Designing a minibinder against Thauera CcmA

How does a small protein grip a surface of strands and loops where greasy side chains lie among charges and exposed backbone? It has to cover the nonpolar groups while giving buried polar groups a replacement for the water they lose. That is the problem at this site on CcmA, a cell shape determination protein from Thauera. All structures and binding outcomes here are computed rather than measured.

Target sequence: MTQYQDWEAGSLIIGEGVRLNGKIEAPGTVLVNGAIDGDISAQDIRIGASGRVSGSLSGQNIDLAGQAGQSIAAVKHLVIRSGATVTGNIKYQTIEIESGARIEGSLESNDRVERPKASNLMRG

Starting binder: SDNGIVYYHIDVRGIFKDEDGKERPWVVVVDLEAKNRKLLENFLKSLMDRVEKYVSGPSIKIRPL

Predicted structure:
């Protein structure tokens, strides 16, 4: 299903049936319903139930409903939803794990986040 | 109809400038595999719409593999 939307500057959507191998840096939200091998860096990262990422995810807020690994770094908040499978090194300041999520690897809380207030897109 | 799986190299690089004037990289450098040409076209349209609206000085290289 393809839909034109312009709800957030700097965002990128990877739809079902699309597979990417490489690097993505987007200052808004990256929504993954397809597959990515490689690195994603964004303000917010959302992996949908059909989405799959193998590589590195780095963002402020990361929301995982599909499959993700090998390295996940959420500067602020990480949500791992029911049905998600997450593997590898997982870092966060705060985390929410829904019943039924599968997690295999290391979890590391980084509760000392001294980042400057840099993202004005988040301030609305 | 579907023409089968398509493969493209996409190298789009540029600077995203937010409302406060801060500059951040906006980079999509990937090999793409899409199940059909419609899905490729939908992805490229979404990508190019954002580049046109938000990215300054873009370098754009898109070619079939």
């Amino acid at each position: 299903m393809t839909q034109y939307q312009d709800w957030e500057a700097g965002s990128l959507i990877i739809g079902e049936g699309v597979r990417l191998n490489g690097k993505i840096e987007a200052p808004g939200t990256v929504l993954v319903n397809g597959a990515i091998d490689g690195d994603i860096s964004a303000q917010d990262i959302r992996i949908g139930a059909s989405g799959r990422v193998s590589g590195s995810l780095s963002g402020q807020n990361i929301d995982l409903a599909g499959q993700a690994g090998q390295s996940i770094a959420a500067v602020k908040h990480l949500v791992i939803r029911s049905g998600a499978t997450v593997t590898g090194n997982i870092k966060y300041q705060t985390i929410e794990i829904e019943s039924g999520a599968r997690i295999e690897g290391s979890l590391e809380s980084n509760d000392r986040v001294e980042r400057p207030k840099a993202s004005n897109l988040m301030r609305g | 109809s579907d023409n089968g799986i398509v493969y493209y190299h996409i190298d789009v690089r540029g600077i995203f400038k937010d409302e406060d004037g801060k500059e951040r990289p906006w980079v999509v450098v990937v090999d793409l595999e899409a199940k059909n040409r419609k899905l490729l076209e939908n992805f490229l349209k979404s990508l190019m719409d954002r580049v046109e609206k938000y990215v300054s000085g873009p370098s754009i290289k898109i070619r079939p593999l």

Each design adds mutations to the current lead, the best binder so far, which at first is the starting one.

Does W26L/V30Y affect how the binder binds the target? It seems to: predicted binding weakens sharply. In the binder's second strand, Trp26 rests against target Ala26 and Pro27, and Val30 against target Leu20, Asn21 and Gly22. The mutant has no reliable placement. A lost ring at one spot or added bulk at the other could be responsible.

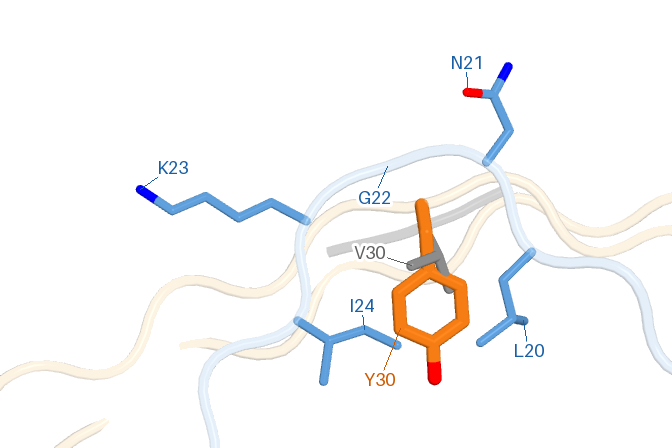
V30Y near target Leu20 through Ile24, with the old side chain gray, the new one orange and target residues blue. These views use one predicted model apiece and draw its polar contacts as dashes; the discussion ignores those that don't recur across predictions.

Does D49Q/K53L raise binding? It doesn't; predicted binding falls steeply. Binder Asp49 and Lys53 sit in the helix without a consistent hold on the target, yet the mutant cannot be placed with confidence. The contacts don't explain this loss.

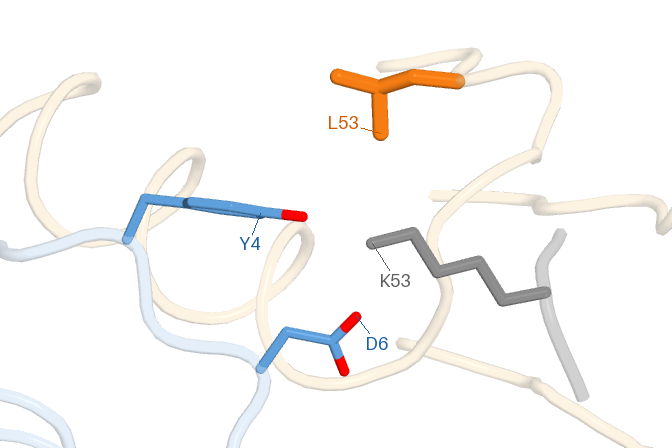
K53L laid onto the earlier design's pose, with target Tyr4 and Asp6.

What does D31N/K53L do to target engagement? It is predicted to make it much weaker. Binder Asp31 pairs backbone to backbone with target Asn21, as asparagine could in principle, but no dependable binding arrangement emerges. K53L is shared with the previous design, which makes it a suspect without isolating it.

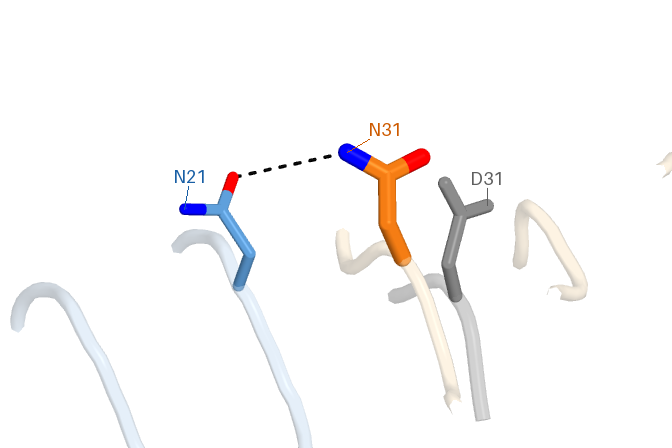
D31N beside target Asn21.

Is V28K/K53E likely to make the binder stickier toward the target? No, it is predicted to be far less sticky, and its placement is uncertain. Binder Val28, in the second strand, only grazes target Leu12 and Lys23. Lysine there may bring charge into a partly greasy space, but the charge reversal in the helix could also be at fault.

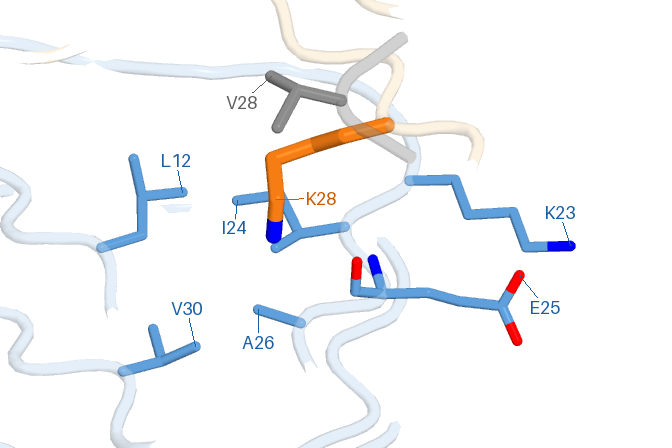
V28K laid onto the earlier design's pose, near target Leu12, Lys23 and Ile24.

Does F16Y/E33D leave binding intact? No, it impairs predicted binding. In the binder's first strand, Tyr16 keeps phenylalanine's contacts with target Ala9, Gly10 and Pro27. In the second, Asp33 keeps the backbone bond to target Arg19 and now leans on that residue. Binder Phe43 trades target Leu12 for Val18, while binder Val27 and Leu32 lose packing, which may account for the decline.

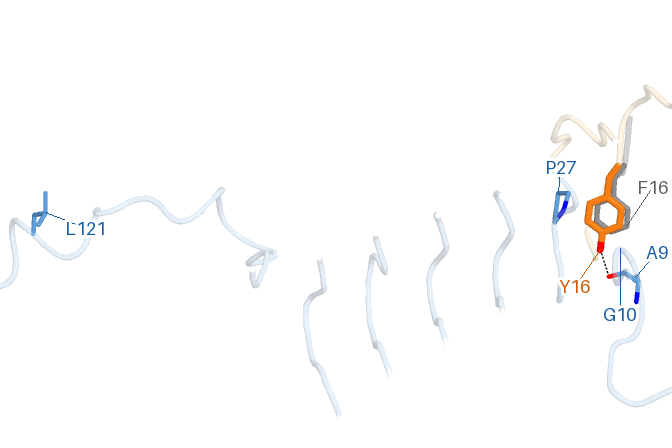
F16Y with target Ala9, Gly10 and Pro27.

Does F16Y/R50M affect binding? It seems to: predicted binding improves, and this design becomes the current lead. In the binder's helix, Arg50 touches target Ser11 and hydrogen-bonds to its backbone, whereas Met50 spreads across target Ser11, Leu12, Ala26 and Pro27. The binder shifts, bringing its Tyr16 against target Ala26 and Pro27 and its Ser46 into a hydrogen bond with the target's Ile13 backbone. An uncharged chain plausibly suits this largely nonpolar patch, though the two mutations arrive together.

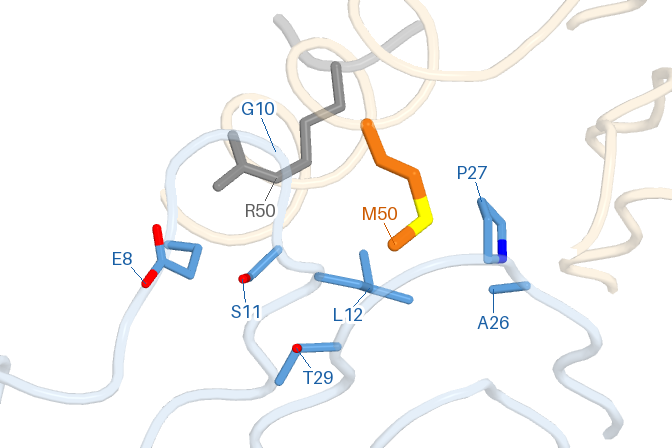
R50M with target Ser11, Leu12, Ala26 and Pro27.

Does Y16Q/F43S raise binding? It doesn't; it greatly lowers predicted binding. From the binder's helix, Phe43 covers target Leu12, Ile14 and Leu20. Serine instead hydrogen-bonds to the backbone of target Ile13 and Gly15, while binder Gln16 scarcely reaches target Pro27. Backbone bonds to target Gly17 and Glu25 also disappear. The new polar contacts appear to be poor payment for the two rings.

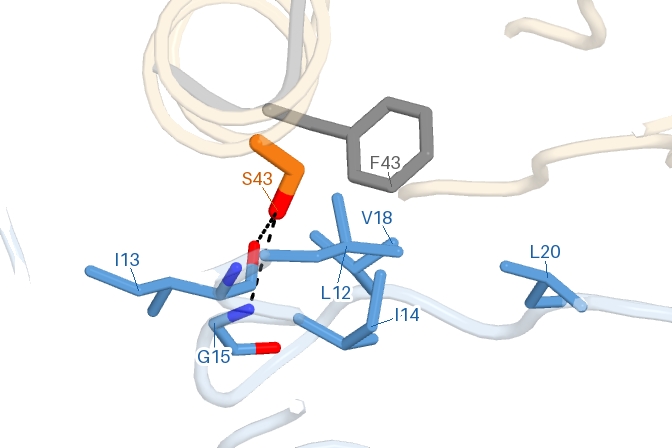
F43S with target Leu12, Ile13, Ile14, Gly15 and Leu20.

What is the consequence of V27M/V30I for engagement? Much weaker engagement is expected. In the binder's second strand, Met27 retains the backbone bond to target Glu25, and Ile30 adds target Ile24 to valine's contacts. Binder Tyr16 and Met50 lose a little packing, but the contacts don't explain so large a drop.

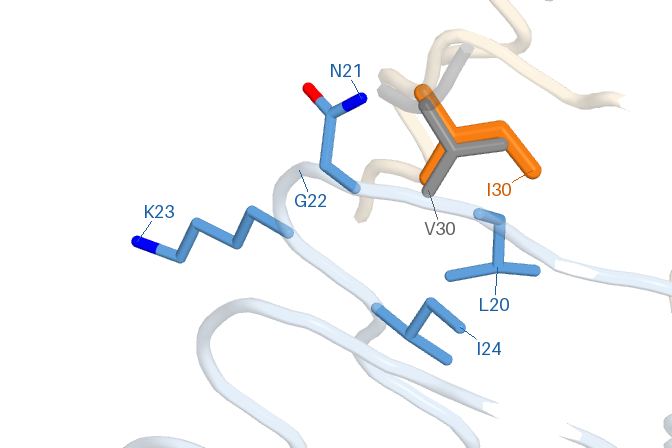
V30I with target Leu20, Asn21, Gly22 and Ile24.

Is V27E/A34G likely to make the binder stickier? No, it is modelled as much less sticky. Binder Glu27 keeps its backbone bond and gains a salt bridge to target Lys23, but lies near the like charge of target Glu25. Binder Gly34, like alanine, only brushes target Gly17 and Val18. Repulsion, or a strand made floppier by glycine, may outweigh the salt bridge.

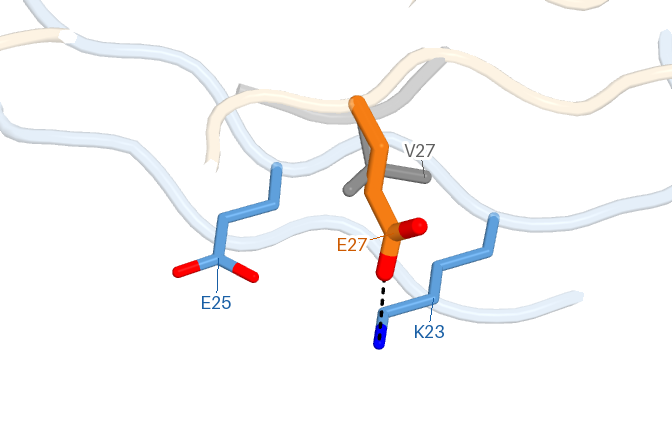
V27E with target Lys23 and Glu25.

Does E19R/P25F leave binding intact? No, predicted binding suffers. Glu19, in a binder loop, touches and hydrogen-bonds to target Gln60, while arginine only skims target Gln43 and Gln60. In the second strand, binder Phe25 makes as little contact with target Glu25 as proline does. The pair seems to give up a polar contact for little return.

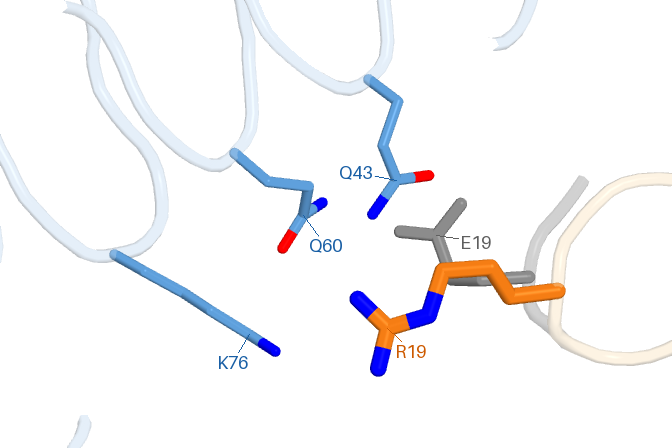
E19R with target Gln43, Gln60 and Lys76.

Does W26R/Y54Q affect binding? It seems to: computed binding weakens. Binder Arg26 reaches beyond target Ala26 to Glu25 and Pro27, bonding to the Glu25 backbone. In the helix, binder Tyr54 lies over target Pro27 and Gly28; glutamine leaves Gly28 and bonds to the target's Gly10 backbone. Rings may cover this patch better than flexible polar chains, which are costly to strip of water.

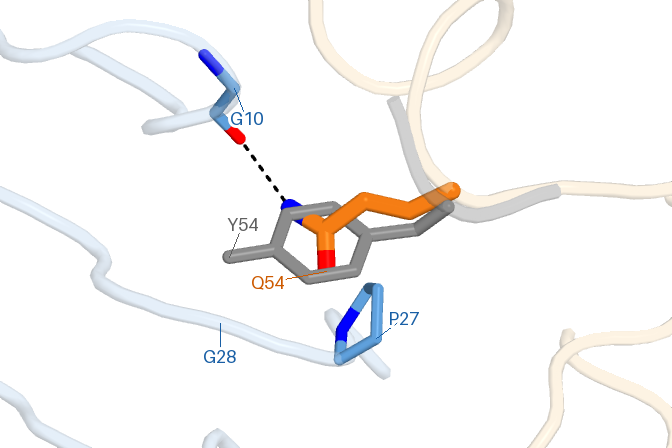
Y54Q with target Gly10, Pro27 and Gly28.

Does K35E/Y54H raise binding? It doesn't; predicted binding drops. Binder Glu35, in a loop, preserves lysine's packing and backbone bond with target Gly17. The binder's smaller His54 holds target Pro27 but loses Gly28, as glutamine does. Reduced coverage fits both results, although the charge reversal may contribute here.

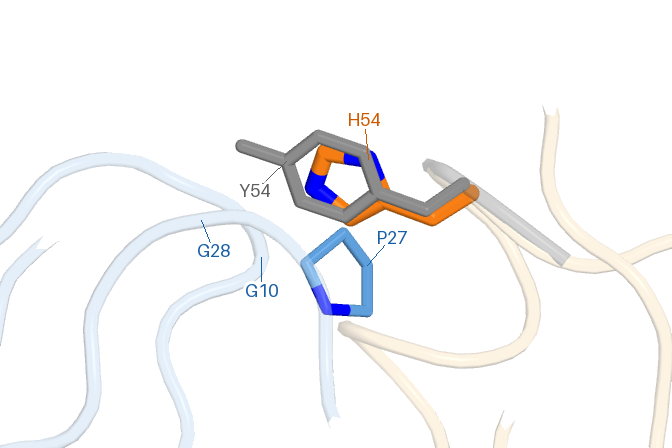
Y54H with target Gly10, Pro27 and Gly28.

What does W26F/L32I do to target engagement? It is predicted to strengthen it, and both mutations join the current lead. Binder Phe26 meets target Pro27 as well as Ala26, where tryptophan in the preceding lead meets only Ala26. Binder Ile32 keeps leucine's contacts with target Val18 and Leu20. The smaller ring may seat better, or isoleucine, which branches close to the backbone and favors strands, may steady the pairing.

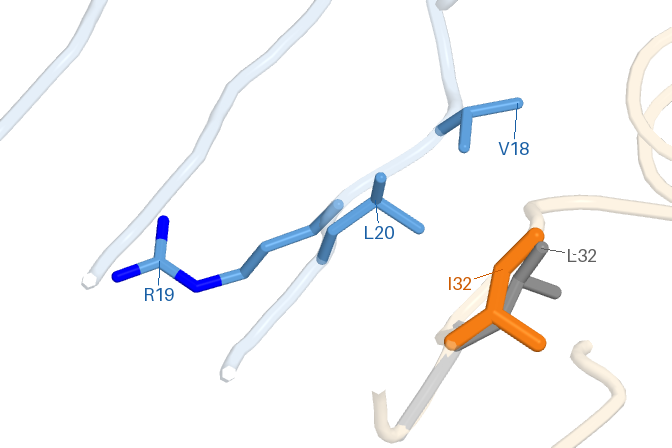
L32I with target Val18, Arg19 and Leu20.

Is P25T/F26L likely to make the binder stickier? No, predicted binding is about the same, so the current lead stays. Binder Thr25 gains a hydrogen bond to target Glu25, while binder Leu26 keeps target Pro27 and gives up Ala26. Gain and loss may cancel. Tolerance of leucine here casts suspicion on V30Y in the first design, though the surrounding sequence differs.

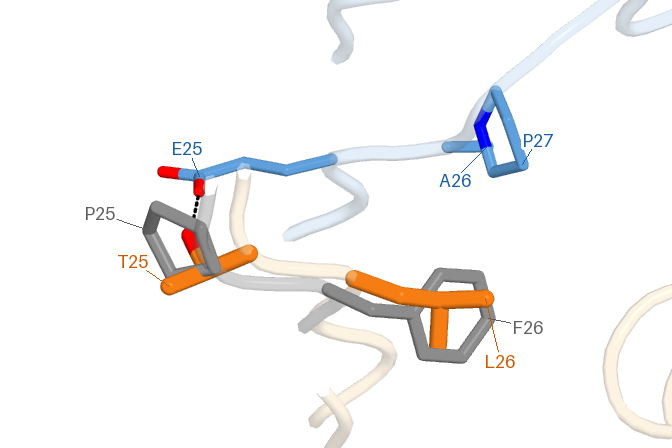
F26L and P25T with target Glu25, Ala26 and Pro27.

Does F26H/M50Q leave binding intact? Yes, predicted binding is essentially untouched, and the current lead stands. Binder His26 covers target Ala26 and Pro27 as phenylalanine does. Binder Gln50 gives up much of methionine's packing but touches target Gly10 and Pro27 and hydrogen-bonds to their backbones. A neutral polar chain apparently can serve here when it finds partners.

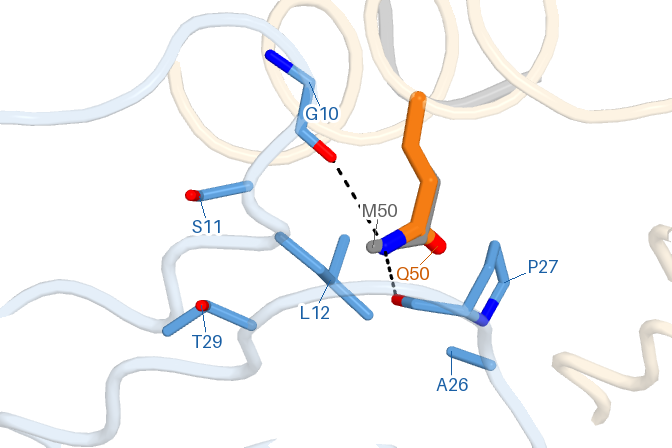
M50Q with target Gly10, Ser11, Leu12, Ala26 and Pro27.

Does Y16F/G57N affect binding? It doesn't appear to in the prediction, and neither mutation is kept. Binder Phe16 retains tyrosine's contacts with target Ala26 and Pro27, and binder loop position 57 has no lasting target contact either way. The tyrosine hydroxyl looks dispensable, hinting that R50M matters more in the earlier F16Y/R50M gain.

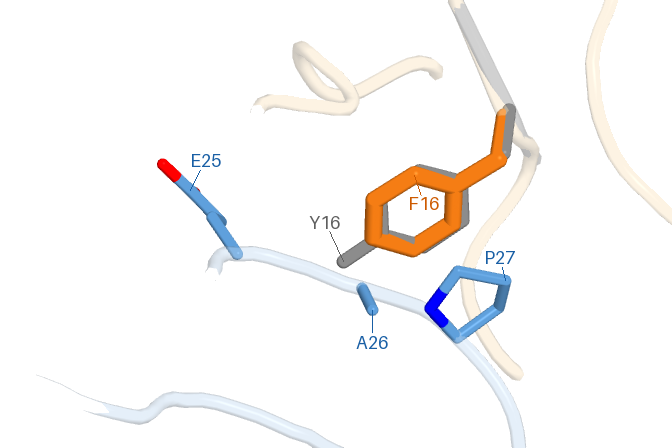
Y16F with target Glu25, Ala26 and Pro27.

Does Y16W/V29E raise binding? It doesn't; predicted binding is flat, and the current lead is unchanged. The binder's larger Trp16 rests on the same target Ala26 and Pro27. Binder Glu29 keeps valine's backbone bond to target Lys23, a contact that needs no side-chain atoms, which may explain the tolerance.

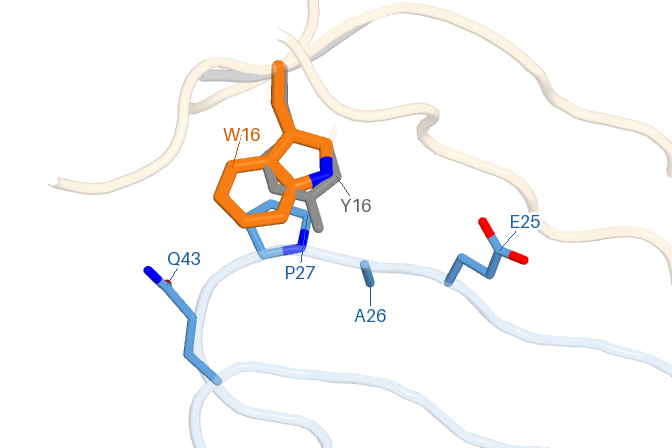
Y16W with target Glu25, Ala26, Pro27 and Gln43.

What is the consequence of S1D/Y16F for engagement? No real change is expected, and the pair is not carried forward. Neither serine nor aspartate at the binder's N-terminus stays in touch with the target, and binder Phe16 again matches tyrosine against target Ala26 and Pro27.

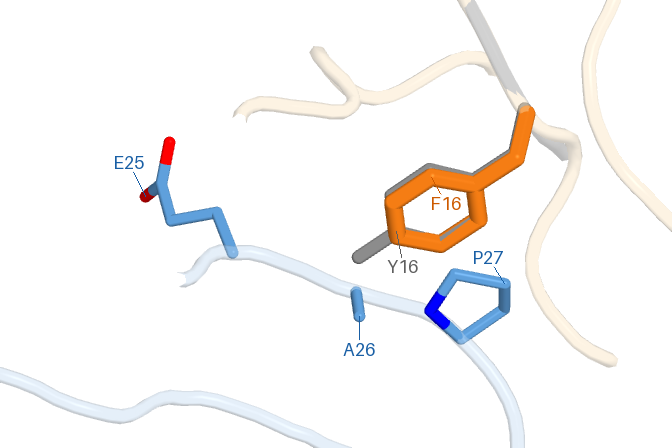
Y16F beside target Glu25, Ala26 and Pro27.

The best design overall carries F16Y/W26F/L32I/R50M. It is predicted to bind far better than the start, with a confidently modelled interface.

Final binder: SDNGIVYYHIDVRGIYKDEDGKERPFVVVVDIEAKNRKLLENFLKSLMDMVEKYVSGPSIKIRPL

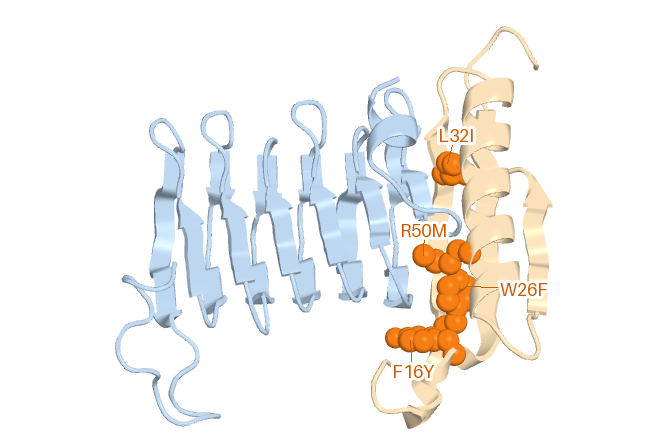
The whole final complex, with the target pale blue, the binder pale orange and side chains that differ from the start as orange spheres.

What does this target want from a binder? The predictions favor a strand paired along the target's own, with binder Val27, Val29, Asp31, Glu33 and the following Lys35 bonded backbone to backbone with target Glu25, Lys23, Asn21, Arg19 and Gly17, respectively. Between them, they favor compact nonpolar side chains: binder Val28 against target Ile24, binder Val30 over target Leu20 through Gly22, and binder Ile32 against target Val18 and Leu20.

From the binder's helix, they favor a large nonpolar group, Phe43, on target Leu12, Ile14 and Leu20, with binder Ser46 and Lys53 bonding to the backbone of target Ile13 and Ala9. Around target Ala26, Pro27 and Gly28, the favored binder has a ring at 16 (phenylalanine, tyrosine or tryptophan), phenylalanine at 26, methionine at 50 and tyrosine at 54. Leucine or histidine at 26 and glutamine at 50 are tolerated in the pairs tried.

Because mutations come in pairs, the warnings are tentative. The predictions disfavor designs that enlarge binder Val30, replace Val27 or Lys53, put charge at 28, lose the Glu19 bond to target Gln60, or swap the binder's rings at 16, 43 and 54 for smaller polar groups. An added hydrogen bond or salt bridge is not enough by itself to signal better predicted binding.